# Fitting a nanobody to an aromatic surface on an SH3 domain-containing protein

A surface rich in tryptophan and tyrosine poses a double problem: a binder must fit closely against broad, rigid rings while satisfying the polar groups on their edges. The site on this target, an SH3 domain-containing protein, also held glutamates, which are costly to bury without a partner. All structures and binding effects described here came from computation, not from experiment.

Target sequence: MKYIVIQSHVSNYPNPISLEKGDTVLIGNKYVGPENWNNWVYCYEERNNREGWVPEQIIHSKSKSVGFIIERYTAKELNVNVGEILVGSKELNGWIWCENVDKEAEGWVPKQNLGIS

Starting nanobody: QVQLVETGGGLVQPGGSLRLSCTASGFTGFVSASYWVRQAPGKGLEWLSGIRELIGSTSYARSVKGRFTISRDNAKNTLYLQMNSLQPDDTAVYFCVKVTDRPPFGGVIEYWGQGTQVTVSS

A model of the two together, with the target as the first chain:
């Protein structure tokens, strides 16, 4: 699906969490905030010593505090400027995985920053 | 309203000890990290010690390792810094910092207390 950027987005995560199927995570708090961004869980991944928000849908909980990842995931975000054209391939929890073919770059972009092209 | 209030500063003799406290209130998001920073007169900010809140691991700047101990009491929403073997060059304003973290859109926000003065002098 083609999108046009209607509001710029710049990532604040220099070292985003990145997970492979079967990775073990320590499960933290579910996100609660005024934005109504549901289904995000703060996790720690020991193999790369990284922590961050993970979609609840890809976590298989073994216990209250430990789970494993059932699907590859990265929290990598794409920096975008107003007027850029992107190709979106999937949506997760209010974010679109986008590709900027002209810059050979890809990553998550908030859906609210995008319009239909 | 987010508030961080530092207490426990004051005047102490060289070799002495102080325990700083930072009481938090008004946080609505997830606090992912907490740490202590100081600013000596005429100097920049110096990170001293921190806790990664999910896993509880602690870390220390080389300048304070072995002398300072960070700890927390989550029931009281309070972060502590135990400072031992204080020397005149530890004289500074000490700040508590707490980091909230939000899903990919929103980023990381640092909240700072107003600071507490520690003076190490004869």

Residues are numbered sequentially along each chain, not by an antibody scheme. Every mutation was made in the binder, on the best design so far, called the incumbent.

All three binding loops engaged the target at the start. In CDR1, Phe30 and Ser32 lay against the target's Tyr42. In CDR2, Arg52 formed a salt bridge with target Glu51, while Leu54 and Ile55 met target Tyr44. CDR3, from Asp101 to Phe105, ran across a cluster of the target's aromatic rings.

## CDR3 and the aromatic cluster

With proline 104 to methionine, the predicted strength of binding persisted, and the incumbent stayed. Both side chains touched the target's Trp40 and Trp95, but methionine exchanged Glu77 for Trp37 and Gly94. One nonpolar side chain apparently served about as well as the other.

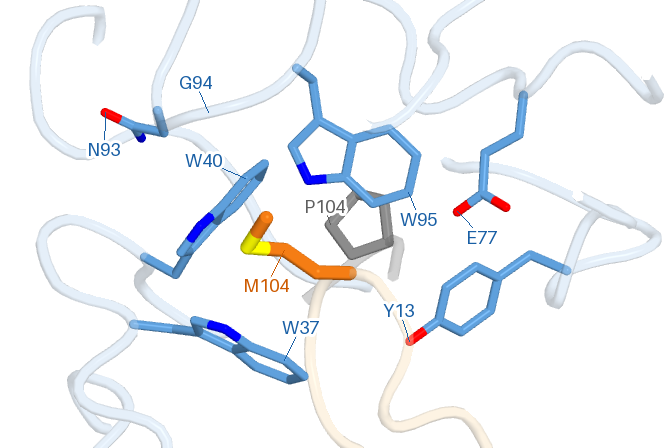
Proline 104 to methionine near target Trp37, Trp40 and Trp95, with the old side chain gray, the new one orange and target residues blue. These views use one predicted model apiece and draw its polar contacts as dashes; the description keeps to bonds found in a majority of the models.

Combining proline 103 to leucine, phenylalanine 105 to proline and glycine 106 to alanine was predicted to make the binder less potent. Pro103 had nestled among the target's Tyr31, Trp37, Trp40 and Trp53, and Phe105 against Trp37 and Trp95. The variant could not be placed reliably, and no single mutation could be blamed.

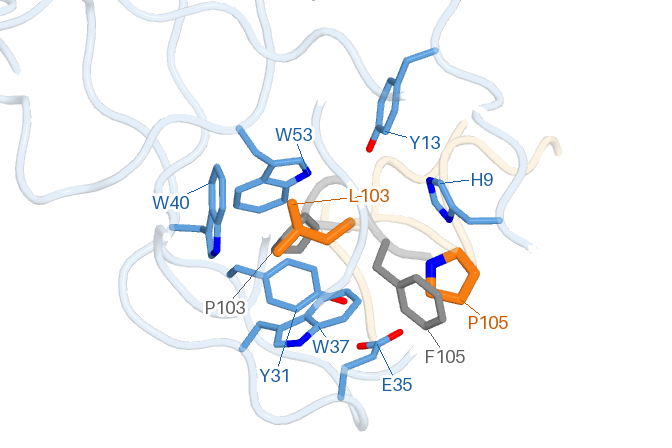
Proline 103 to leucine and phenylalanine 105 to proline, with target Tyr31, Trp37, Trp40 and Trp53.

For valine 108 to isoleucine, the modelled interface was likely as good as the incumbent's. The extra carbon turned a glancing contact with target Tyr13 into proper packing, but without a clear benefit the starting design was retained.

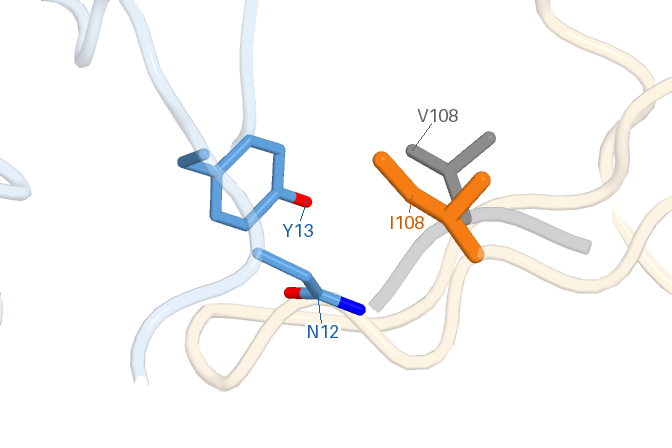
Valine 108 to isoleucine beside target Asn12 and Tyr13.

## CDR1 at Tyr42, and the middle of CDR3

The variant joining serine 32 to proline, glycine 106 to serine and valine 108 to isoleucine performed better in the predictions and became the incumbent. Pro32 kept serine's contact with target Tyr42, while Ile108 rested on target Tyr13 and Ser106 only grazed it. Isoleucine alone had been neutral, suggesting that the gain involved one or both of the other mutations.

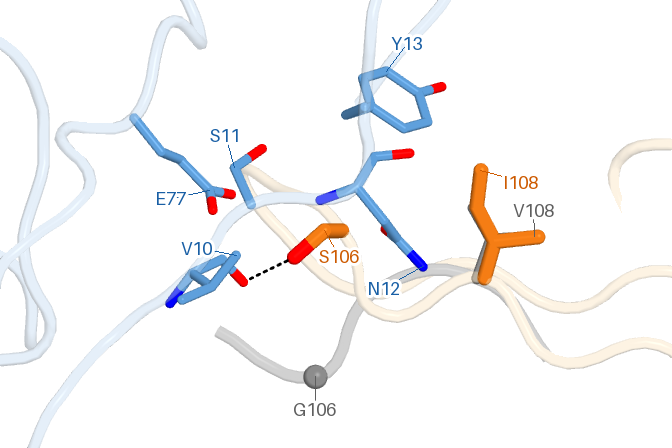
Glycine 106 to serine and valine 108 to isoleucine near target Asn12, Tyr13 and Glu77, with the old binder laid onto the new pose.

With proline 103 to tryptophan, computed binding strength shrank sharply. No reliable pose emerged, and the indole was probably too large for the space that proline had filled among the target's rings.

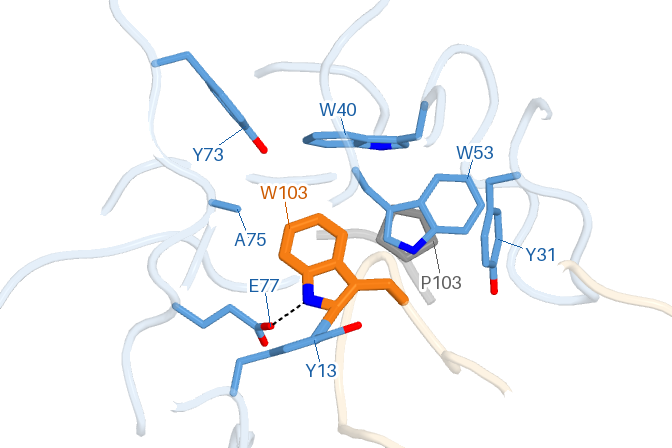
Proline 103 to tryptophan among target Tyr31, Trp40 and Trp53.

Proline 103 to phenylalanine was expected to render the binder far less potent. Its placement was again uncertain. Proline stacks compactly on aromatic faces and restrains the backbone, and phenylalanine may have sacrificed both advantages.

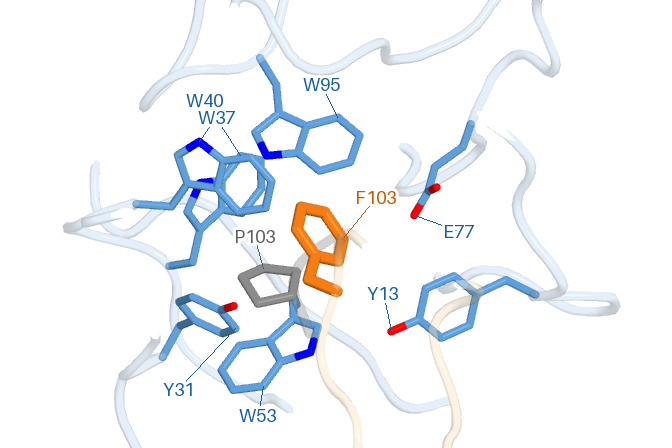
Proline 103 to phenylalanine among target Tyr31, Trp37, Trp40 and Trp53.

For proline 32 to arginine, the modelled interface was likely better, and the mutation was carried forward. Simple packing against target Tyr42 gave way to a hydrogen bond, and the binder's Phe30 regained a contact with target Trp53. A long hydrogen-bond donor seemed to suit this tyrosine.

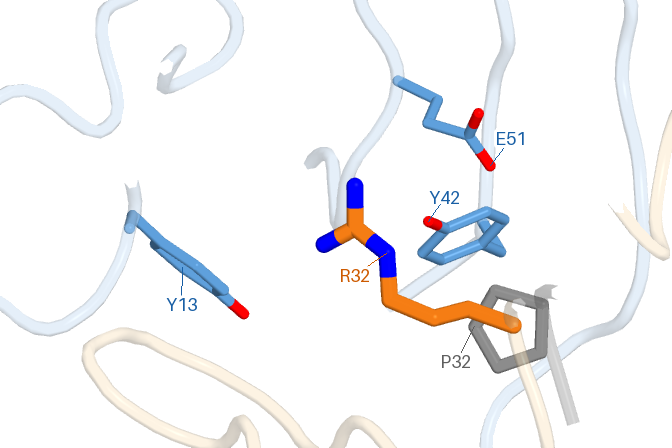
Proline 32 to arginine with target Tyr13, Tyr42 and Glu51.

## CDR3 between Tyr13 and Glu77

The serine 106 to asparagine variant performed far worse than the incumbent in the predictions. In the incumbent's model, Ser106 now hydrogen-bonded to target Glu77 through both backbone and side chain. Asparagine lost the side-chain bond and added one to target Asn12. Its larger amide may have fitted this stretch poorly.

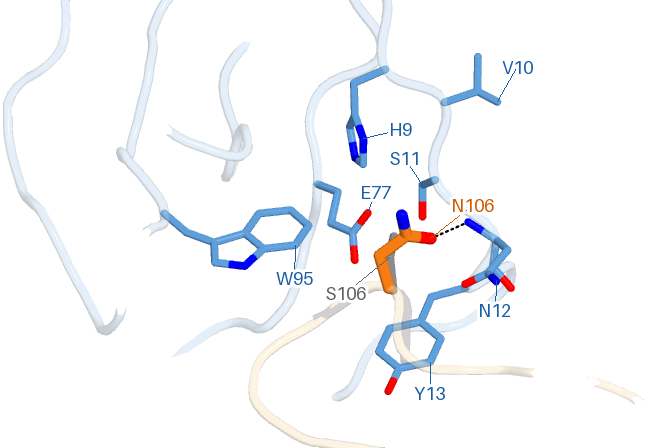
Serine 106 to asparagine with target Asn12, Glu77 and Trp95.

With phenylalanine 105 to alanine, predicted binding strength grew, giving a new incumbent. The ring had contacted the target's Ala75, Glu77, Trp95 and Trp108. Alanine lay against Tyr13, Pro16 and Ala75, and its backbone hydrogen-bonded to Ser11 and Glu77. Removing bulk apparently let the main chain reach polar partners.

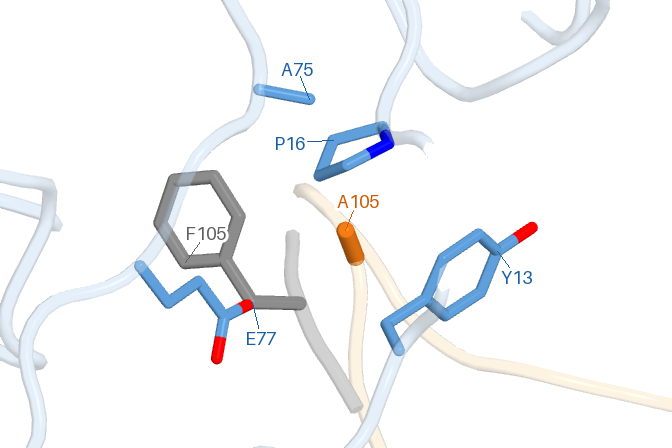
Phenylalanine 105 to alanine near target Tyr13, Pro16, Ala75 and Glu77, with the old binder laid onto the new pose.

Alanine 105 to threonine was predicted to leave the binder much less potent. The backbone bond to target Ser11 and the contact with Ala75 both disappeared. A side chain that branches next to the backbone probably hindered the close approach that alanine allowed.

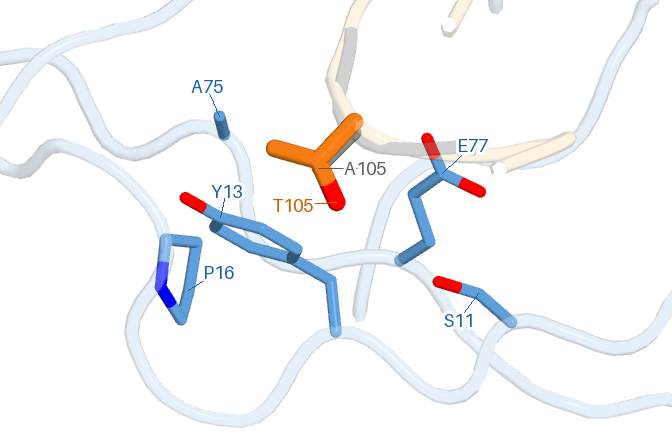
Alanine 105 to threonine with target Ser11, Tyr13, Ala75 and Glu77.

## Around Tyr31 and Trp53

For proline 103 to tyrosine, the modelled interface was likely far worse than the incumbent's. Tyrosine merely skimmed the target's Tyr31 and Trp53, and the binder's neighboring Arg102 lost its packing against target Tyr31 and Trp37. This again suggested a space too small for an aromatic side chain.

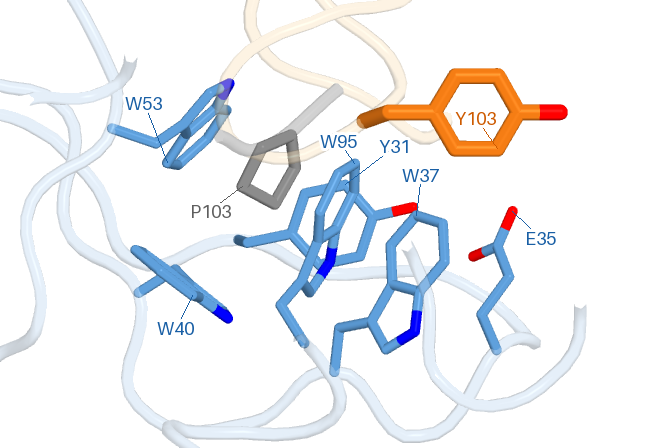
Proline 103 to tyrosine with target Tyr31, Trp37, Trp40 and Trp53.

The variant combining phenylalanine 30 to threonine, arginine 102 to phenylalanine and isoleucine 108 to tyrosine fared far worse in the predictions. Thr30 gained a hydrogen bond to the backbone of target Val32 but gave up Asn29 and Tyr42. Phe102 kept arginine's aromatic neighbors without its salt bridge to target Glu35, and Tyr108 added target Pro14. The penalty could not be assigned to any one mutation.

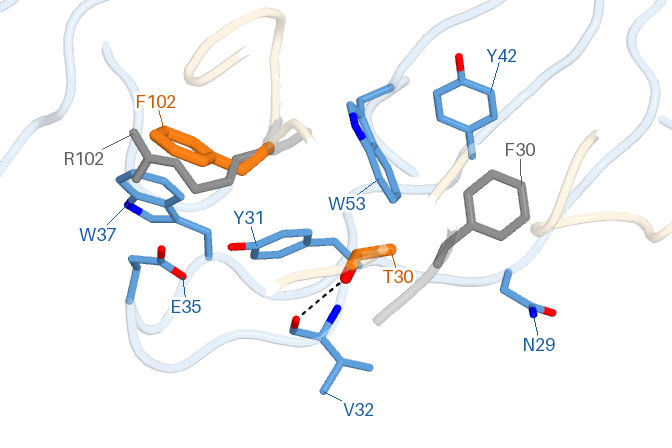
Arginine 102 to phenylalanine and phenylalanine 30 to threonine, with target Tyr31, Val32, Glu35 and Tyr42.

With arginine 102 to tyrosine, expected binding strength fell. Tyrosine still met target Tyr31 but lost Trp37 and the Glu35 salt bridge. Arginine can lie against rings while pairing with a carboxylate, and that dual ability probably mattered here.

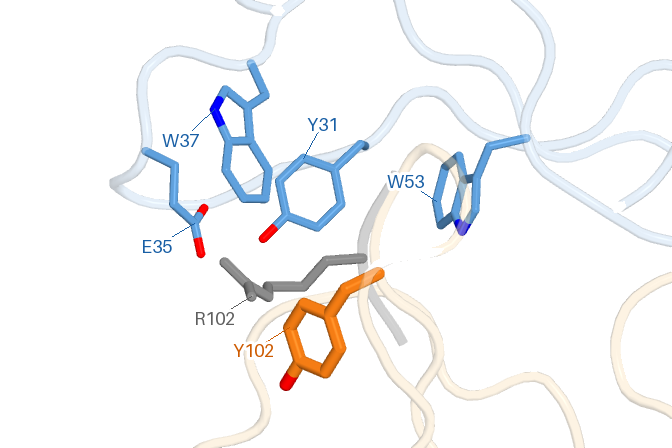
Arginine 102 to tyrosine with target Tyr31, Glu35 and Trp37.

Phenylalanine 30 to leucine was computed to make the binder less potent. Both residues touched the target's Asn29, Tyr42 and Trp53, so the contacts did not explain the loss. A flat ring may simply have matched those neighbors better.

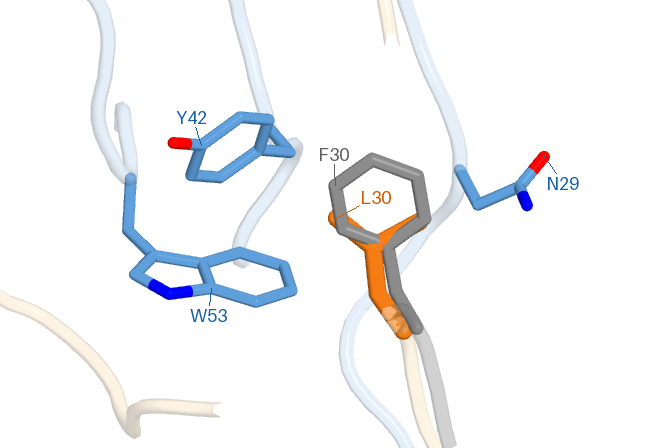
Phenylalanine 30 to leucine with target Asn29, Tyr42 and Trp53.

## The Glu77 and Tyr44 flanks

For serine 106 to glycine, the modelled interface was likely better, and this return to the starting residue was kept. Glycine surrendered serine's hydrogen bonds to target Glu77 and made little contact itself. The binder's Arg102, however, switched its salt bridge from target Glu35 to Glu77 and reached Trp95. Removing the serine side chain plausibly made room for that arrangement.

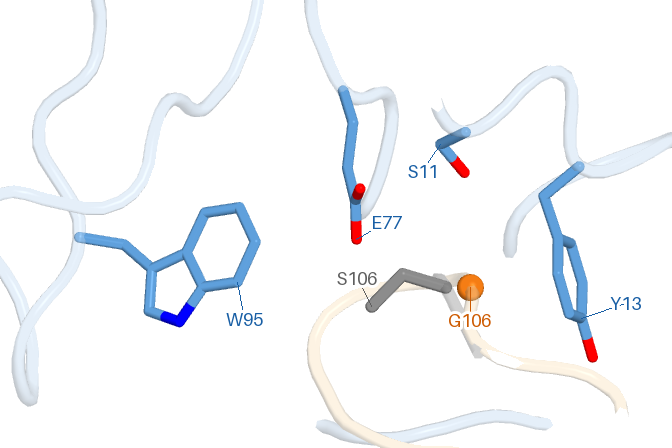
Serine 106 to glycine with target Ser11, Tyr13, Glu77 and Trp95.

The variant carrying phenylalanine 30 to valine, proline 104 to glycine and isoleucine 108 to arginine performed far below the incumbent in the predictions. Val30 lost target Asn29, while Arg108 stayed on target Tyr13. Gly104 offered only a backbone bond to target Glu77, where proline had also covered Trp40, Ala75, Trp95 and Trp108. Lost packing and a looser loop were plausible causes, though the mutations were not tested separately.

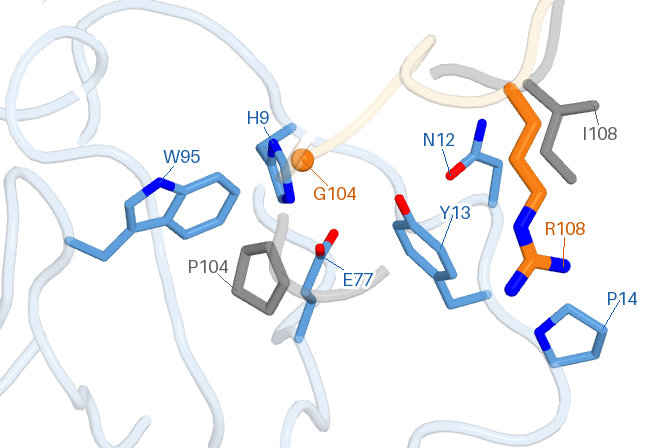
Proline 104 to glycine and isoleucine 108 to arginine near target Tyr13, Glu77 and Trp95, with the old binder laid onto the new pose.

With arginine 32 to lysine, arginine 102 to tyrosine and glycine 106 to threonine together, predicted binding strength dropped steeply. Lys32 lacked the hydrogen bond to target Tyr42. Tyr102 lost the target's Trp37, Trp95 and the salt bridge to Glu77, which bonded to the binder's Thr106 instead. Tyr102 alone had hurt an earlier incumbent, so it probably contributed.

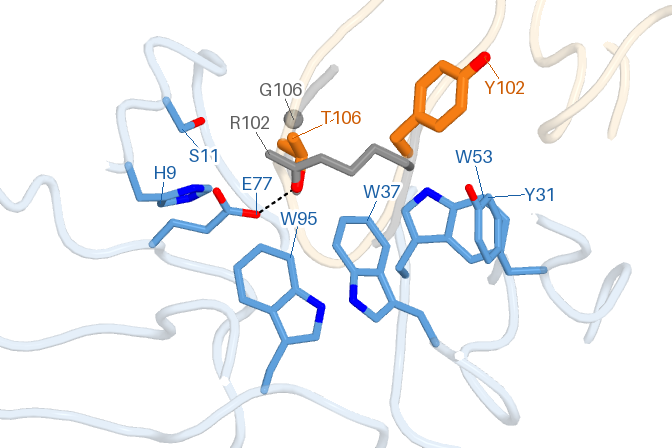
Arginine 102 to tyrosine and glycine 106 to threonine, with target Tyr31, Trp37, Glu77 and Trp95.

Leucine 54 to tyrosine was expected to render the binder far less potent. Leucine had rested on the target's Tyr42, Cys43 and Tyr44. Tyrosine added hydrogen bonds to the backbone of target Ile27 and Gly28, but the binder's Arg32 lost its hold on target Tyr42. The larger CDR2 residue seemed to gain contacts at CDR1's expense.

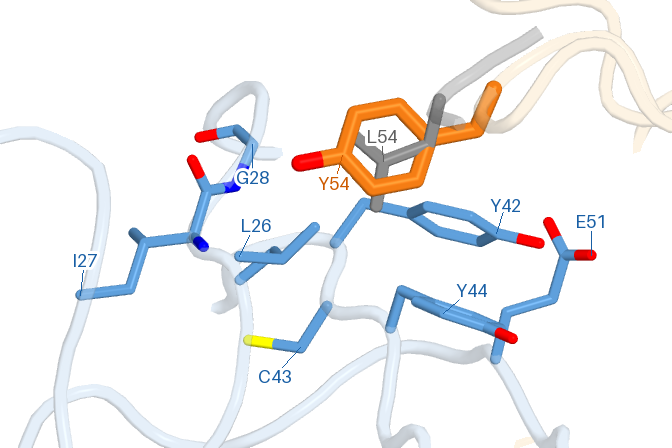
Leucine 54 to tyrosine with target Ile27, Gly28, Tyr42 and Tyr44.

For glycine 106 to arginine, the modelled interface was likely much worse than the incumbent's. Arg106 contacted the target's Trp37 and Trp95 and bonded to Glu77 through its backbone, while the binder's Arg102 lost those same partners. The arginines appeared to compete for one site.

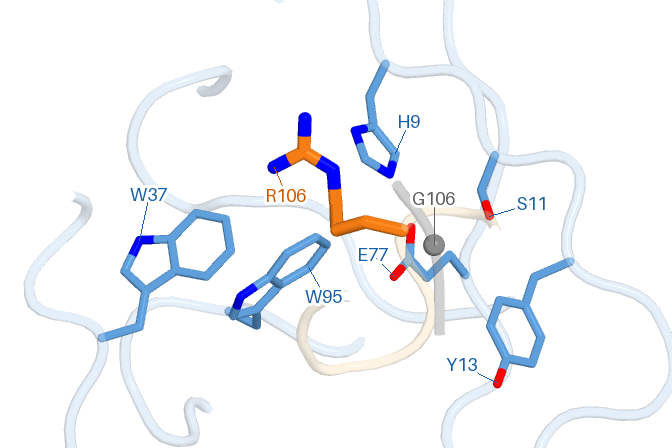
Glycine 106 to arginine with target Trp37, Glu77 and Trp95.

## The whole interface

The best design was the incumbent established by serine 106 to glycine, and its predicted binding was far better than the start's, with a confidently modelled interface. Its net mutations were serine 32 to arginine, phenylalanine 105 to alanine and valine 108 to isoleucine.

Final nanobody: QVQLVETGGGLVQPGGSLRLSCTASGFTGFVRASYWVRQAPGKGLEWLSGIRELIGSTSYARSVKGRFTISRDNAKNTLYLQMNSLQPDDTAVYFCVKVTDRPPAGGIIEYWGQGTQVTVSS

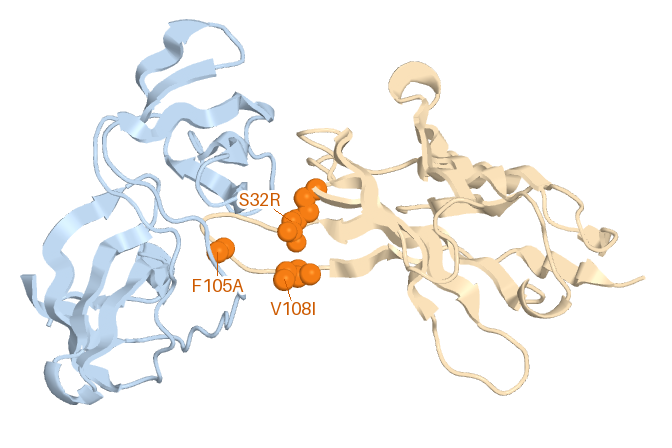
The final complex, with the target pale blue, the binder pale orange and the side chains that differ from the start as orange spheres.

The predictions favored a compact CDR3 against the target's rings. In the binder, that meant proline at 103, proline or another nonpolar residue such as methionine at 104, and arginine at 102 to combine aromatic packing with a salt bridge. They preferred alanine at 105, whose backbone reached target Ser11 and Glu77, and glycine at 106, while valine and isoleucine served about equally at 108.

Around the target's Tyr42, they favored binder phenylalanine at 30, arginine at 32 and leucine over tyrosine at 54. The binder's Arg52, Ile55 and Asp101 also made contacts but were never varied. The predictions argued against aromatic residues at 103, loss of the charge at 102, and added bulk at 105 or 106, even when a larger side chain brought new contacts of its own.